# Shaping an antibody against a molybdopterin synthase sulfur carrier subunit

The surface this antibody Fv covers is the C-terminal tail of the molybdopterin synthase sulfur carrier subunit from Aeromicrobium, together with a nearby strand and the start of a helix. Every structure and binding effect described here is a computed estimate, not a measurement.

Target sequence: MTRIRLFAAARHSVGRAEFGLEELDLNDPTTVGAIIEALSGYAPGARRVLEGCSVLVDGERRSSGGRVEGAQTVDLLPPFAGG

Starting binder: VH: QVQLVQSGAEVKKPGSSVKVSCKASGGSIRNYLNSWVRQAPGQGLEWMGGILLLLDETNYAQKFQGRVTITADESTSTAYMELSSLRSEDTAVYYCARRAVIEEDGGLSVWGQGTTVTVSS VL: QSVLTQPPSVSEAPRQRVTISCSGSSSNFEGSEVNWYQQLPGKAPKLLIYYDDQRASGVSDRFSGSKSGTSASLAISGLQSEDEADYYCAAVDVYNEAVVFGGGTQLTVL

Computed backbone of the complex, before any changes:
């Protein structure tokens, strides 16, 4: 089960630290960009913070077109990963 | 447990530069925010900047922009901070500290022993 | 650059409870999680609290953190003489992508 983890300002802007990928009701296969878009709708104001995040798929940075097939974790890190 | 070991104390003249090293024993530095924090005698903590190789990010506090350069050598697990155009007010203890960026714990959880830099004419 | 304001000193008797405040002077503080550090005399700082209210590994449950709006607090219960130290809050200045420390609070246990 793929875990989506939100850190620092990303966590605060969405109001949750973690999602399961299946909670987002996304098409399979899905991408980093699709995850960001889905999470941007979970709380007012989240989009601006989430659009600034770097995304790691199993520890490797991927762009918005990057696929998440078979990943264990997807990590959203705002600039400077918090402090 | 990883330890951060810093280079030894330095005495410098005004106008010169200093480069302090910080070696992570027994571990990689790539997935950590490697920060530099200084403390002048009797004063508080002051963040200078940090480097995160995982995301190819280097950030500097505005006060030090243009005078500080932070680098890292992944092959030796060593981070460096160089401060140029030294002044007497740069006399301080310089700490390296790090935070894991994809771990459950946050904040600067491991600190080096500190490096005393004295700037005197 | 953002400023985090802490009282310069606090004091309280042994076995009592003390709180140390930390307030942001800019709106960026509202979106940032606060960390707390202890610095014993002559020592490097040590992380106590991260993400506003989570204790670092090995930190006594006598230490707790909280945050509301632009204000955060570190509470220390059951004060002991070894708690005499300087305490710093820290947060991220989102605008400048920098870590900011408060000015520090010297705790005395009378």
């Amino acid at each position: 089960m793929t875990r989506i983890r939100l850190f620092a300002a990303a966590r605060h802007s969405v109001g949750r630290a973690e999602f399961g990928l299946e909670e987002l009701d996304l098409n399979d296969p899905t991408t980093v960009g699709a995850i960001i878009e889905a999470l941007s709708g979970y709380a007012p104001g989240a989009r601006r913070v989430l659009e600034g995040c770097s995304v790691l798929v199993d520890g490797e940075r991927r762009s918005s077109g990057g696929r998440v097939e078979g990943a264990q974790t997807v990590d959203l890190l705002p600039p400077f990963a918090g402090g | 447990q990883v330890q951060l070991v810093q280079s030894g104390a330095e005495v410098k003249k005004p106008g010169s530069s200093v480069k302090v090293s910080c070696k992570a024993s027994g571990g990689s530095i790539r997935n950590y925010l490697n920060s530099w924090v200084r403390q002048a005698p009797g004063q508080g903590l002051e963040w200078m900047g940090g480097i995160l190789l995982l995301l190819d990010e280097t950030n500097y506090a505005q006060k030090f922009q243009g005078r500080v350069t932070i680098t890292a050598d992944e092959s030796t697990s060593t981070a460096y901070m160089e401060l140029s155009s030294l002044r007497s007010e740069d006399t301080a203890v310089y700490y390296c500290a790090r935070r894991a960026v994809i771990e459950e714990d946050g904040g600067l959880s491991v600190w080096g022993q500190g490096t005393t830099v004295t700037v005197s004419s | 650059q953002s400023v985090l304001t802490q009282p310069p000193s606090v004091s309280e008797a042994p076995r009592q409870r003390v709180t140390i405040s930390c307030s942001g002077s800019s709106s960026n503080f509202e979106g940032s999680e606060v960390n707390w550090y202890q610095q014993l005399p002559g020592k490097a700082p040590k992380l106590l609290i991260y993400y506003d209210d989570q204790r670092a590994s090995g930190v006594s449950d006598r230490f707790s953190g909280s945050k509301s709006g632009t204000s955060a607090s570190l509470a220390i219960s059951g004060l002991q003489s070894e708690d005499e130290a300087d305490y710093y809050c820290a947060a991220v200045d989102v605008y400048n992508e920098a870590v900011v420390f408060g000015g520090g609070t010297q705790l005395t246990v009378l």

Binder residues are marked HC (heavy chain) or LC (light chain) and numbered sequentially along each chain; unmarked residues belong to the target. Initially, HC Leu33, Trp47 and Asn59 pack against Phe80, while HC Arg99 and LC Asn35 hydrogen-bond to the tail's backbone. Each candidate is compared with the template, the best design so far.

## Candidate 1

Binding after LC Gly31→Tyr is predicted to be about unchanged. In CDR-L1, the glycine only grazes Ala9, whereas the tyrosine reaches Ser13 and Val49; LC Tyr95 also settles against Arg48. The added contacts bring no evident benefit, and the template stays.

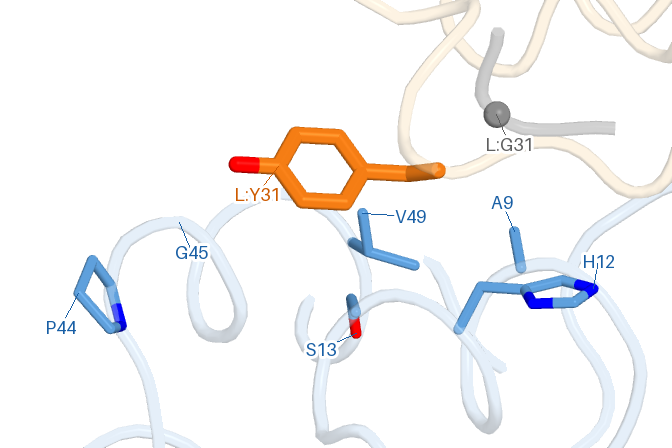
LC Gly31→Tyr, with the old side chain in gray, the new in orange, and target residues including Ser13 and Val49 in blue. Only one of the repeated predictions is pictured each time, with dashes for its possible hydrogen bonds; some don't hold up in repeat predictions, and the text doesn't count them.

## Candidate 2

Modelling HC Glu103→Ser + LC Gly31→Tyr + LC Val92→Ala suggests much better binding. LC Tyr31 now lies against Pro44 and Gly45, and its backbone bonds to His12. In CDR-L3, LC Ala92 meets Phe80, where valine met Gly82 and Gly83. HC position 103 remains marginal, but neighbouring HC Glu104 gains a backbone bond to Arg11, and HC Leu108 reaches Gly83.

Since tyrosine alone was neutral, the gain probably needs at least one of the smaller side chains. All three replacements enter the template.

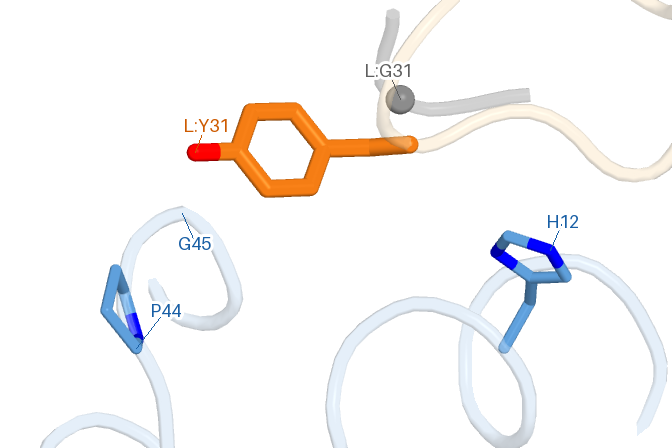
LC Gly31→Tyr beside His12, Pro44 and Gly45, with the old binder laid onto the new pose.

## Candidate 3

HC Leu33→Phe + HC Arg99→His + HC Gly107→Val is expected to weaken the complex greatly. In the template, these CDR-H1 and CDR-H3 residues lie by Phe80, Ala81 and Gly83, respectively. The candidate yields no reliable binding arrangement, so its contacts cannot explain the loss, and it is set aside.

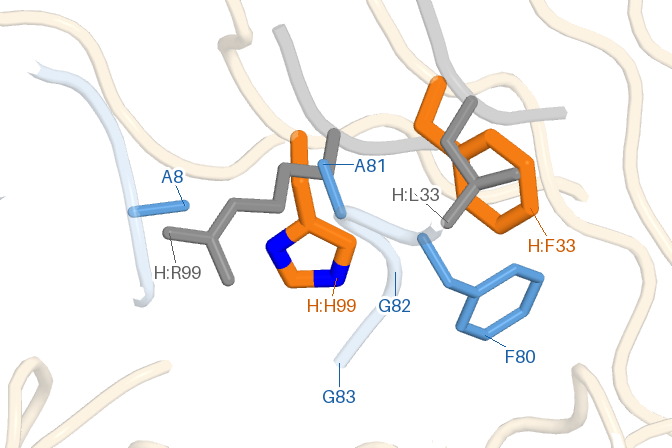
HC Leu33→Phe + HC Arg99→His near the tail, Phe80 to Gly83.

## Candidate 4

For the HC Gly107→His variant, predicted affinity declines. The glycine skims Gly83, but histidine finds no lasting partner. HC Glu104 loses its bond to Arg11, HC Leu108 leaves Gly83, and LC Tyr51 loses a bond to Ala8. Glycine may allow a CDR-H3 shape that larger residues disturb, and it is retained.

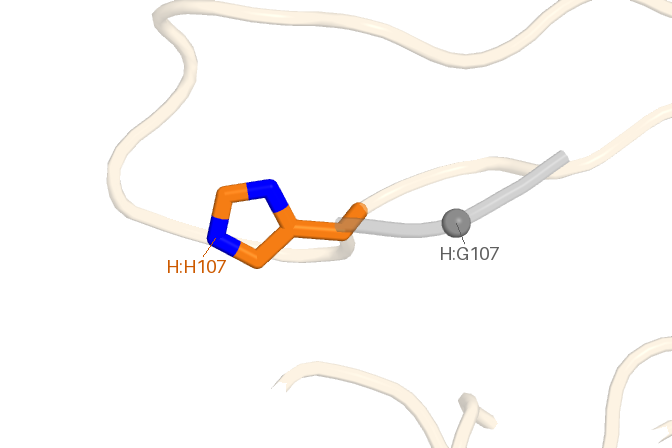
HC Gly107→His, with the old binder laid onto the new pose and no target residue close enough to draw.

## Candidate 5

When LC Val94→Ile is applied, the modelled association strengthens. This CDR-L3 valine only brushes Ala9 and Pro79, while isoleucine, one carbon larger, packs against helical Val49. Better filling of a nonpolar patch is the likely reason. The replacement joins the template.

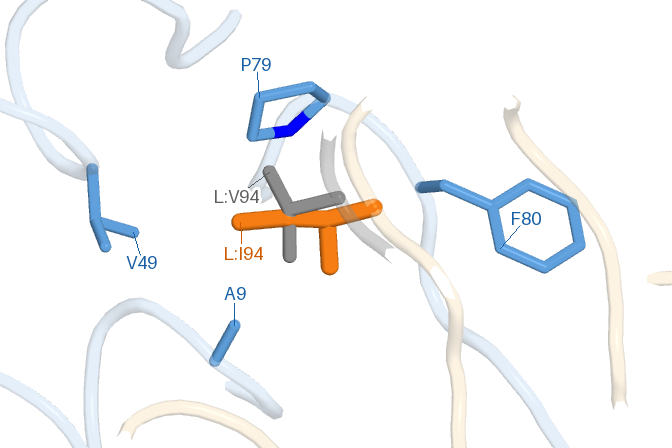
LC Val94→Ile among Ala9, Val49, Pro79 and Phe80.

## Candidate 6

Binding after HC Arg99→Met is predicted to be reduced. Arginine packs on Ala81 and hydrogen-bonds to its backbone; methionine cannot donate that bond and makes no stable contact. HC Leu108 and LC Asn35 also release Gly83, suggesting that arginine helps position the tail. The template is kept.

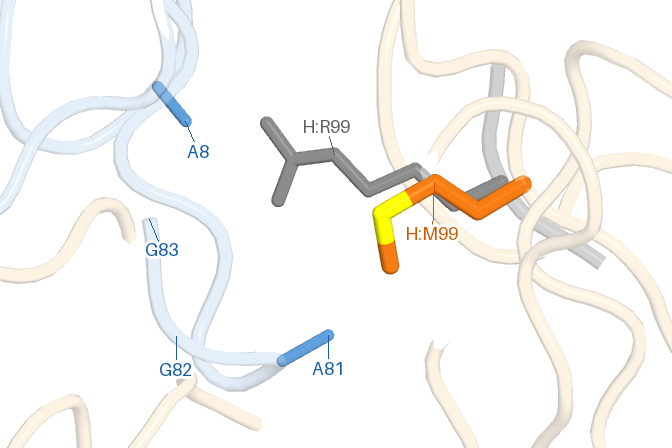
HC Arg99→Met near Ala8, Ala81, Gly82 and Gly83.

## Candidate 7

Modelling HC Glu57→Gln suggests better binding. The CDR-H2 glutamate sits loosely near Ser54, Arg61 and Pro79, whereas glutamine bonds to the Pro79 backbone. The likely explanation is that an amide can donate a hydrogen bond to a carbonyl, which a carboxylate cannot. Glutamine is carried forward.

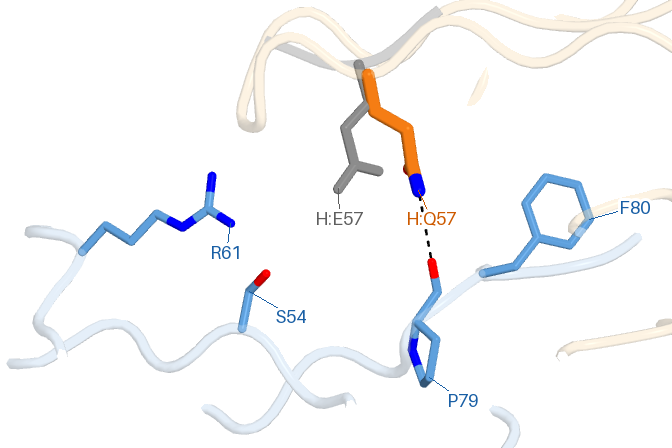
HC Glu57→Gln near Ser54, Arg61, Pro79 and Phe80.

## Candidate 8

HC Leu108→His + LC Glu33→Thr + LC Tyr51→Asp is expected to weaken the complex sharply. HC His108 loses leucine's contact with Gly83. LC Thr33 packs on Ala8, which glutamate only grazed. In CDR-L2, LC Asp51 gives up tyrosine's bond to Ala8 and packing on Arg11, gaining a backbone bond to Arg11. HC Leu33 slips from Phe80 toward the terminal glycines, so the tail may be seated less well. No replacement can be singled out, and none is kept.

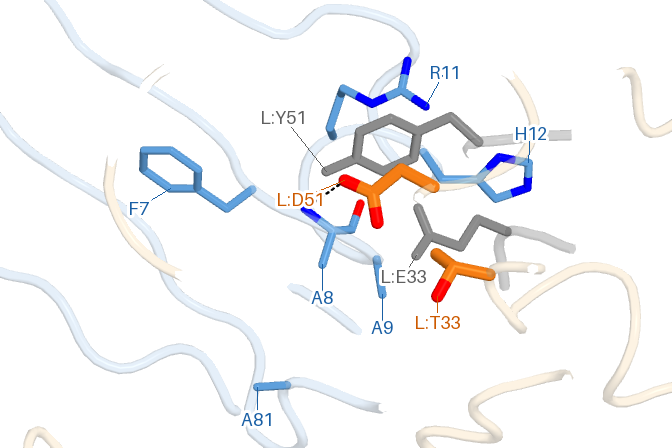
LC Tyr51→Asp + LC Glu33→Thr near Ala8, Arg11 and His12.

## Candidate 9

For HC Arg99→Met, now made on the template containing HC Gln57, predicted affinity falls steeply. This time methionine packs against Ala81 and Gly82, but the hydrogen bond is again missing. Nonpolar contact apparently cannot substitute for it, and arginine stays.

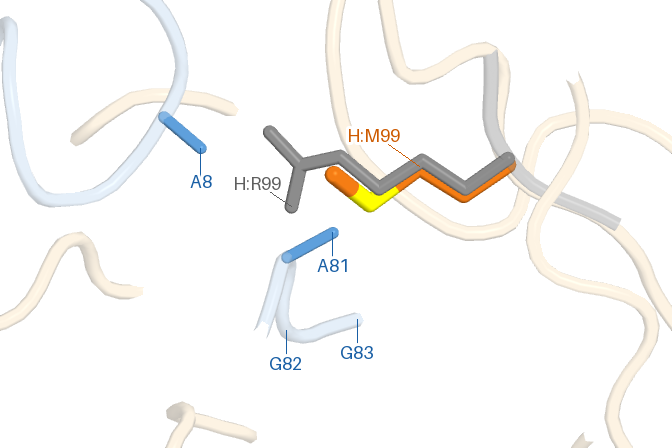
HC Arg99→Met beside Ala81, Gly82 and Gly83.

## Candidate 10

When HC Ile102→Leu + LC Ser27→Met + LC Asn35→Ser is applied, the modelled association weakens greatly. HC Leu102 extends isoleucine's Phe7 contact to Leu56, Asp75 and Leu77. However, LC Met27 loses serine's slight touch on Arg48, the shorter LC Ser35 drops asparagine's bond to Gly83, and HC Leu55 leaves Arg61. These lost anchors may outweigh the wider packing. The template stands.

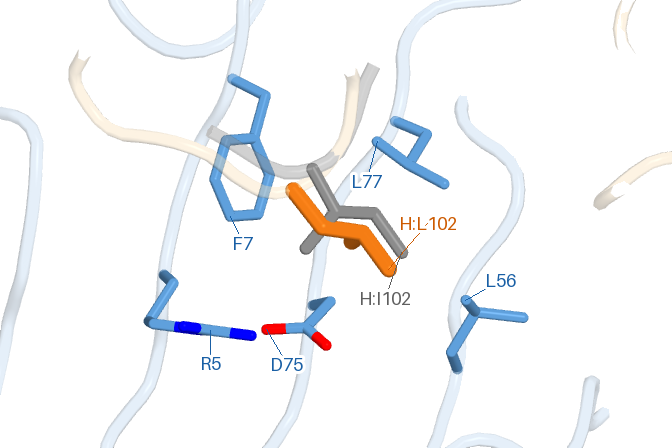
HC Ile102→Leu among Phe7, Leu56, Asp75 and Leu77.

## Candidate 11

Binding after HC Ser103→Val + LC Ser32→Asn + LC Glu33→Tyr is predicted to be much reduced. The first two positions remain peripheral. LC Tyr33 goes beyond glutamate's light contacts, packing on Ala8, Arg11 and His12 and bonding to Arg11. Meanwhile, HC Glu104 loses its Arg11 bond, and HC Arg99 and LC Asn35 lose packing on the tail. The ring may displace its neighbours, though no variant tests it alone. The candidate is dropped.

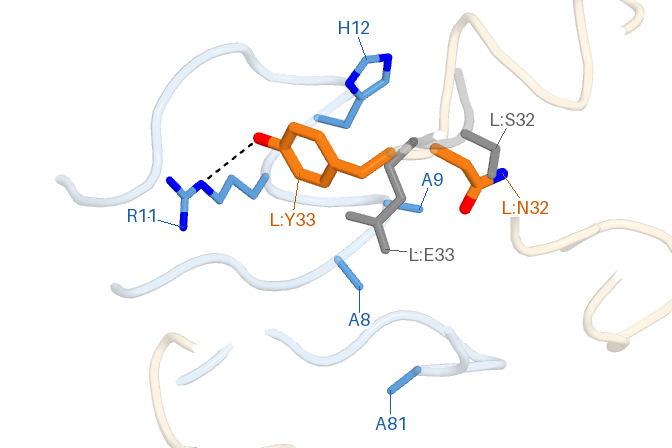
LC Glu33→Tyr + LC Ser32→Asn near Ala8, Arg11 and His12.

## Candidate 12

Modelling LC Tyr51→Lys + LC Tyr95→Arg suggests far poorer binding. The tyrosines hold Ala8, Arg11 and Arg48, but LC Lys51 only skims Arg11, and LC Arg95 finds no steady partner. Both put positive charge where target arginines may repel it. New salt bridges from LC Glu33 and Asp52 to Arg11 do not compensate, so the tyrosines stay.

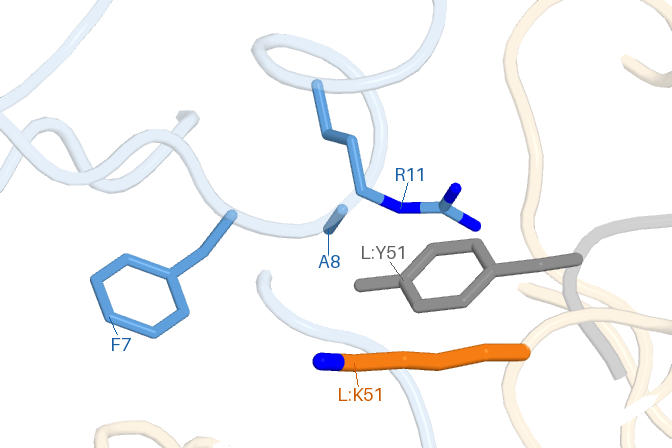
LC Tyr51→Lys near Phe7, Ala8 and Arg11.

## Candidate 13

HC Leu55→Trp + LC Tyr95→Leu is expected to weaken the complex severely. In CDR-H2, tryptophan keeps leucine's packing on Ser54, Arg61 and Leu77, but loses the backbone bond to Arg61 and takes over Leu56 from HC Leu54. LC Leu95, lacking tyrosine's ring and hydroxyl, abandons Arg48. Either change could be responsible, and neither is adopted.

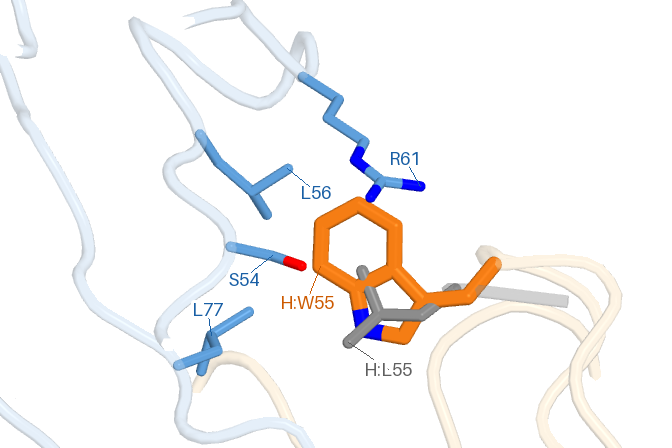
HC Leu55→Trp among Ser54, Leu56, Arg61 and Leu77.

## Candidate 14

For the HC Glu104→Asp + HC Gly106→Thr variant, predicted affinity improves. HC Asp104 loses the backbone bond to Arg11, and HC position 106 has no steady contact before or after. Elsewhere, HC Arg99 gains packing on Gly82, and LC Tyr51 moves from Ala8 to His12. The benefit may come indirectly from a reshaped CDR-H3. Both replacements enter the template.

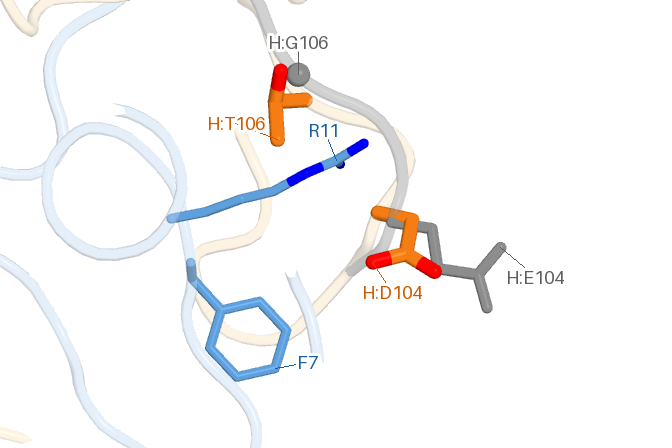
HC Glu104→Asp + HC Gly106→Thr near Phe7 and Arg11.

## Candidate 15

When HC Leu55→Ile is applied, the modelled association weakens greatly. Isoleucine keeps the backbone bond to Arg61 but no longer packs against it, and HC Arg99 loses its hold on Ala81 and Gly82. Branching closer to the backbone may shift the fit across the interface. Leucine remains.

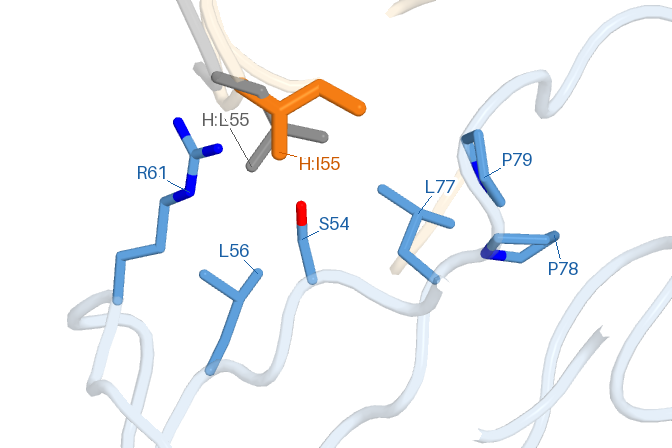
HC Leu55→Ile near Ser54, Leu56, Arg61 and Leu77.

## The resulting design

Candidate 14 is the best overall, with a confidently modelled interface and far better predicted binding than the start. It carries HC Glu57→Gln + HC Glu103→Ser + HC Glu104→Asp + HC Gly106→Thr + LC Gly31→Tyr + LC Val92→Ala + LC Val94→Ile.

Final binder: VH: QVQLVQSGAEVKKPGSSVKVSCKASGGSIRNYLNSWVRQAPGQGLEWMGGILLLLDQTNYAQKFQGRVTITADESTSTAYMELSSLRSEDTAVYYCARRAVISDDTGLSVWGQGTTVTVSS VL: QSVLTQPPSVSEAPRQRVTISCSGSSSNFEYSEVNWYQQLPGKAPKLLIYYDDQRASGVSDRFSGSKSGTSASLAISGLQSEDEADYYCAAADIYNEAVVFGGGTQLTVL

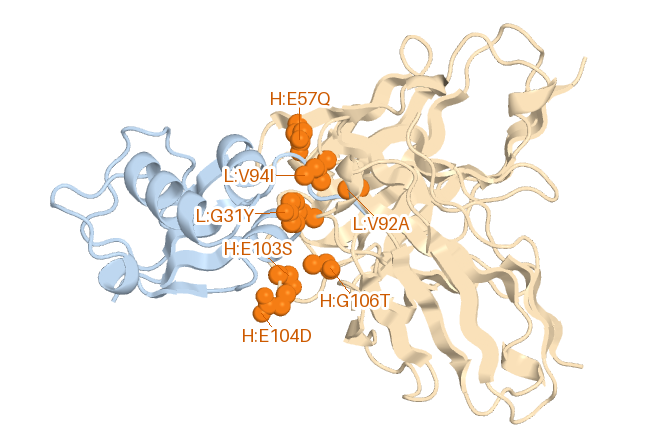
The final complex, with the target in pale blue, the binder in pale orange, and side chains that differ from the start as orange spheres.

## What this target wants

The predictions favor hydrogen-bond donors along the tail's backbone: HC Gln57 at Pro79, HC Arg99 at Ala81, and LC Asn35 and Tyr37 at Gly83. Phe80 is cradled by mostly nonpolar side chains, including HC Leu33 and Trp47 and LC Ala92 and Val99.

Beside the tail, they favor HC Leu55 against Ser54, Arg61 and Leu77, and LC Ile94 near Ala9 and Val49. Tyrosines at LC 31, 51 and 95 supply packing and hydrogen bonds around Arg11, His12, Pro44 and Arg48.

The clearest changes to avoid are methionine at HC 99, isoleucine at HC 55 and histidine at HC 107. Combinations that remove LC Asn35, Tyr51 or Tyr95 also fare poorly, though their individual costs are unknown. Extra packing seldom appears to repay the loss of an established anchor.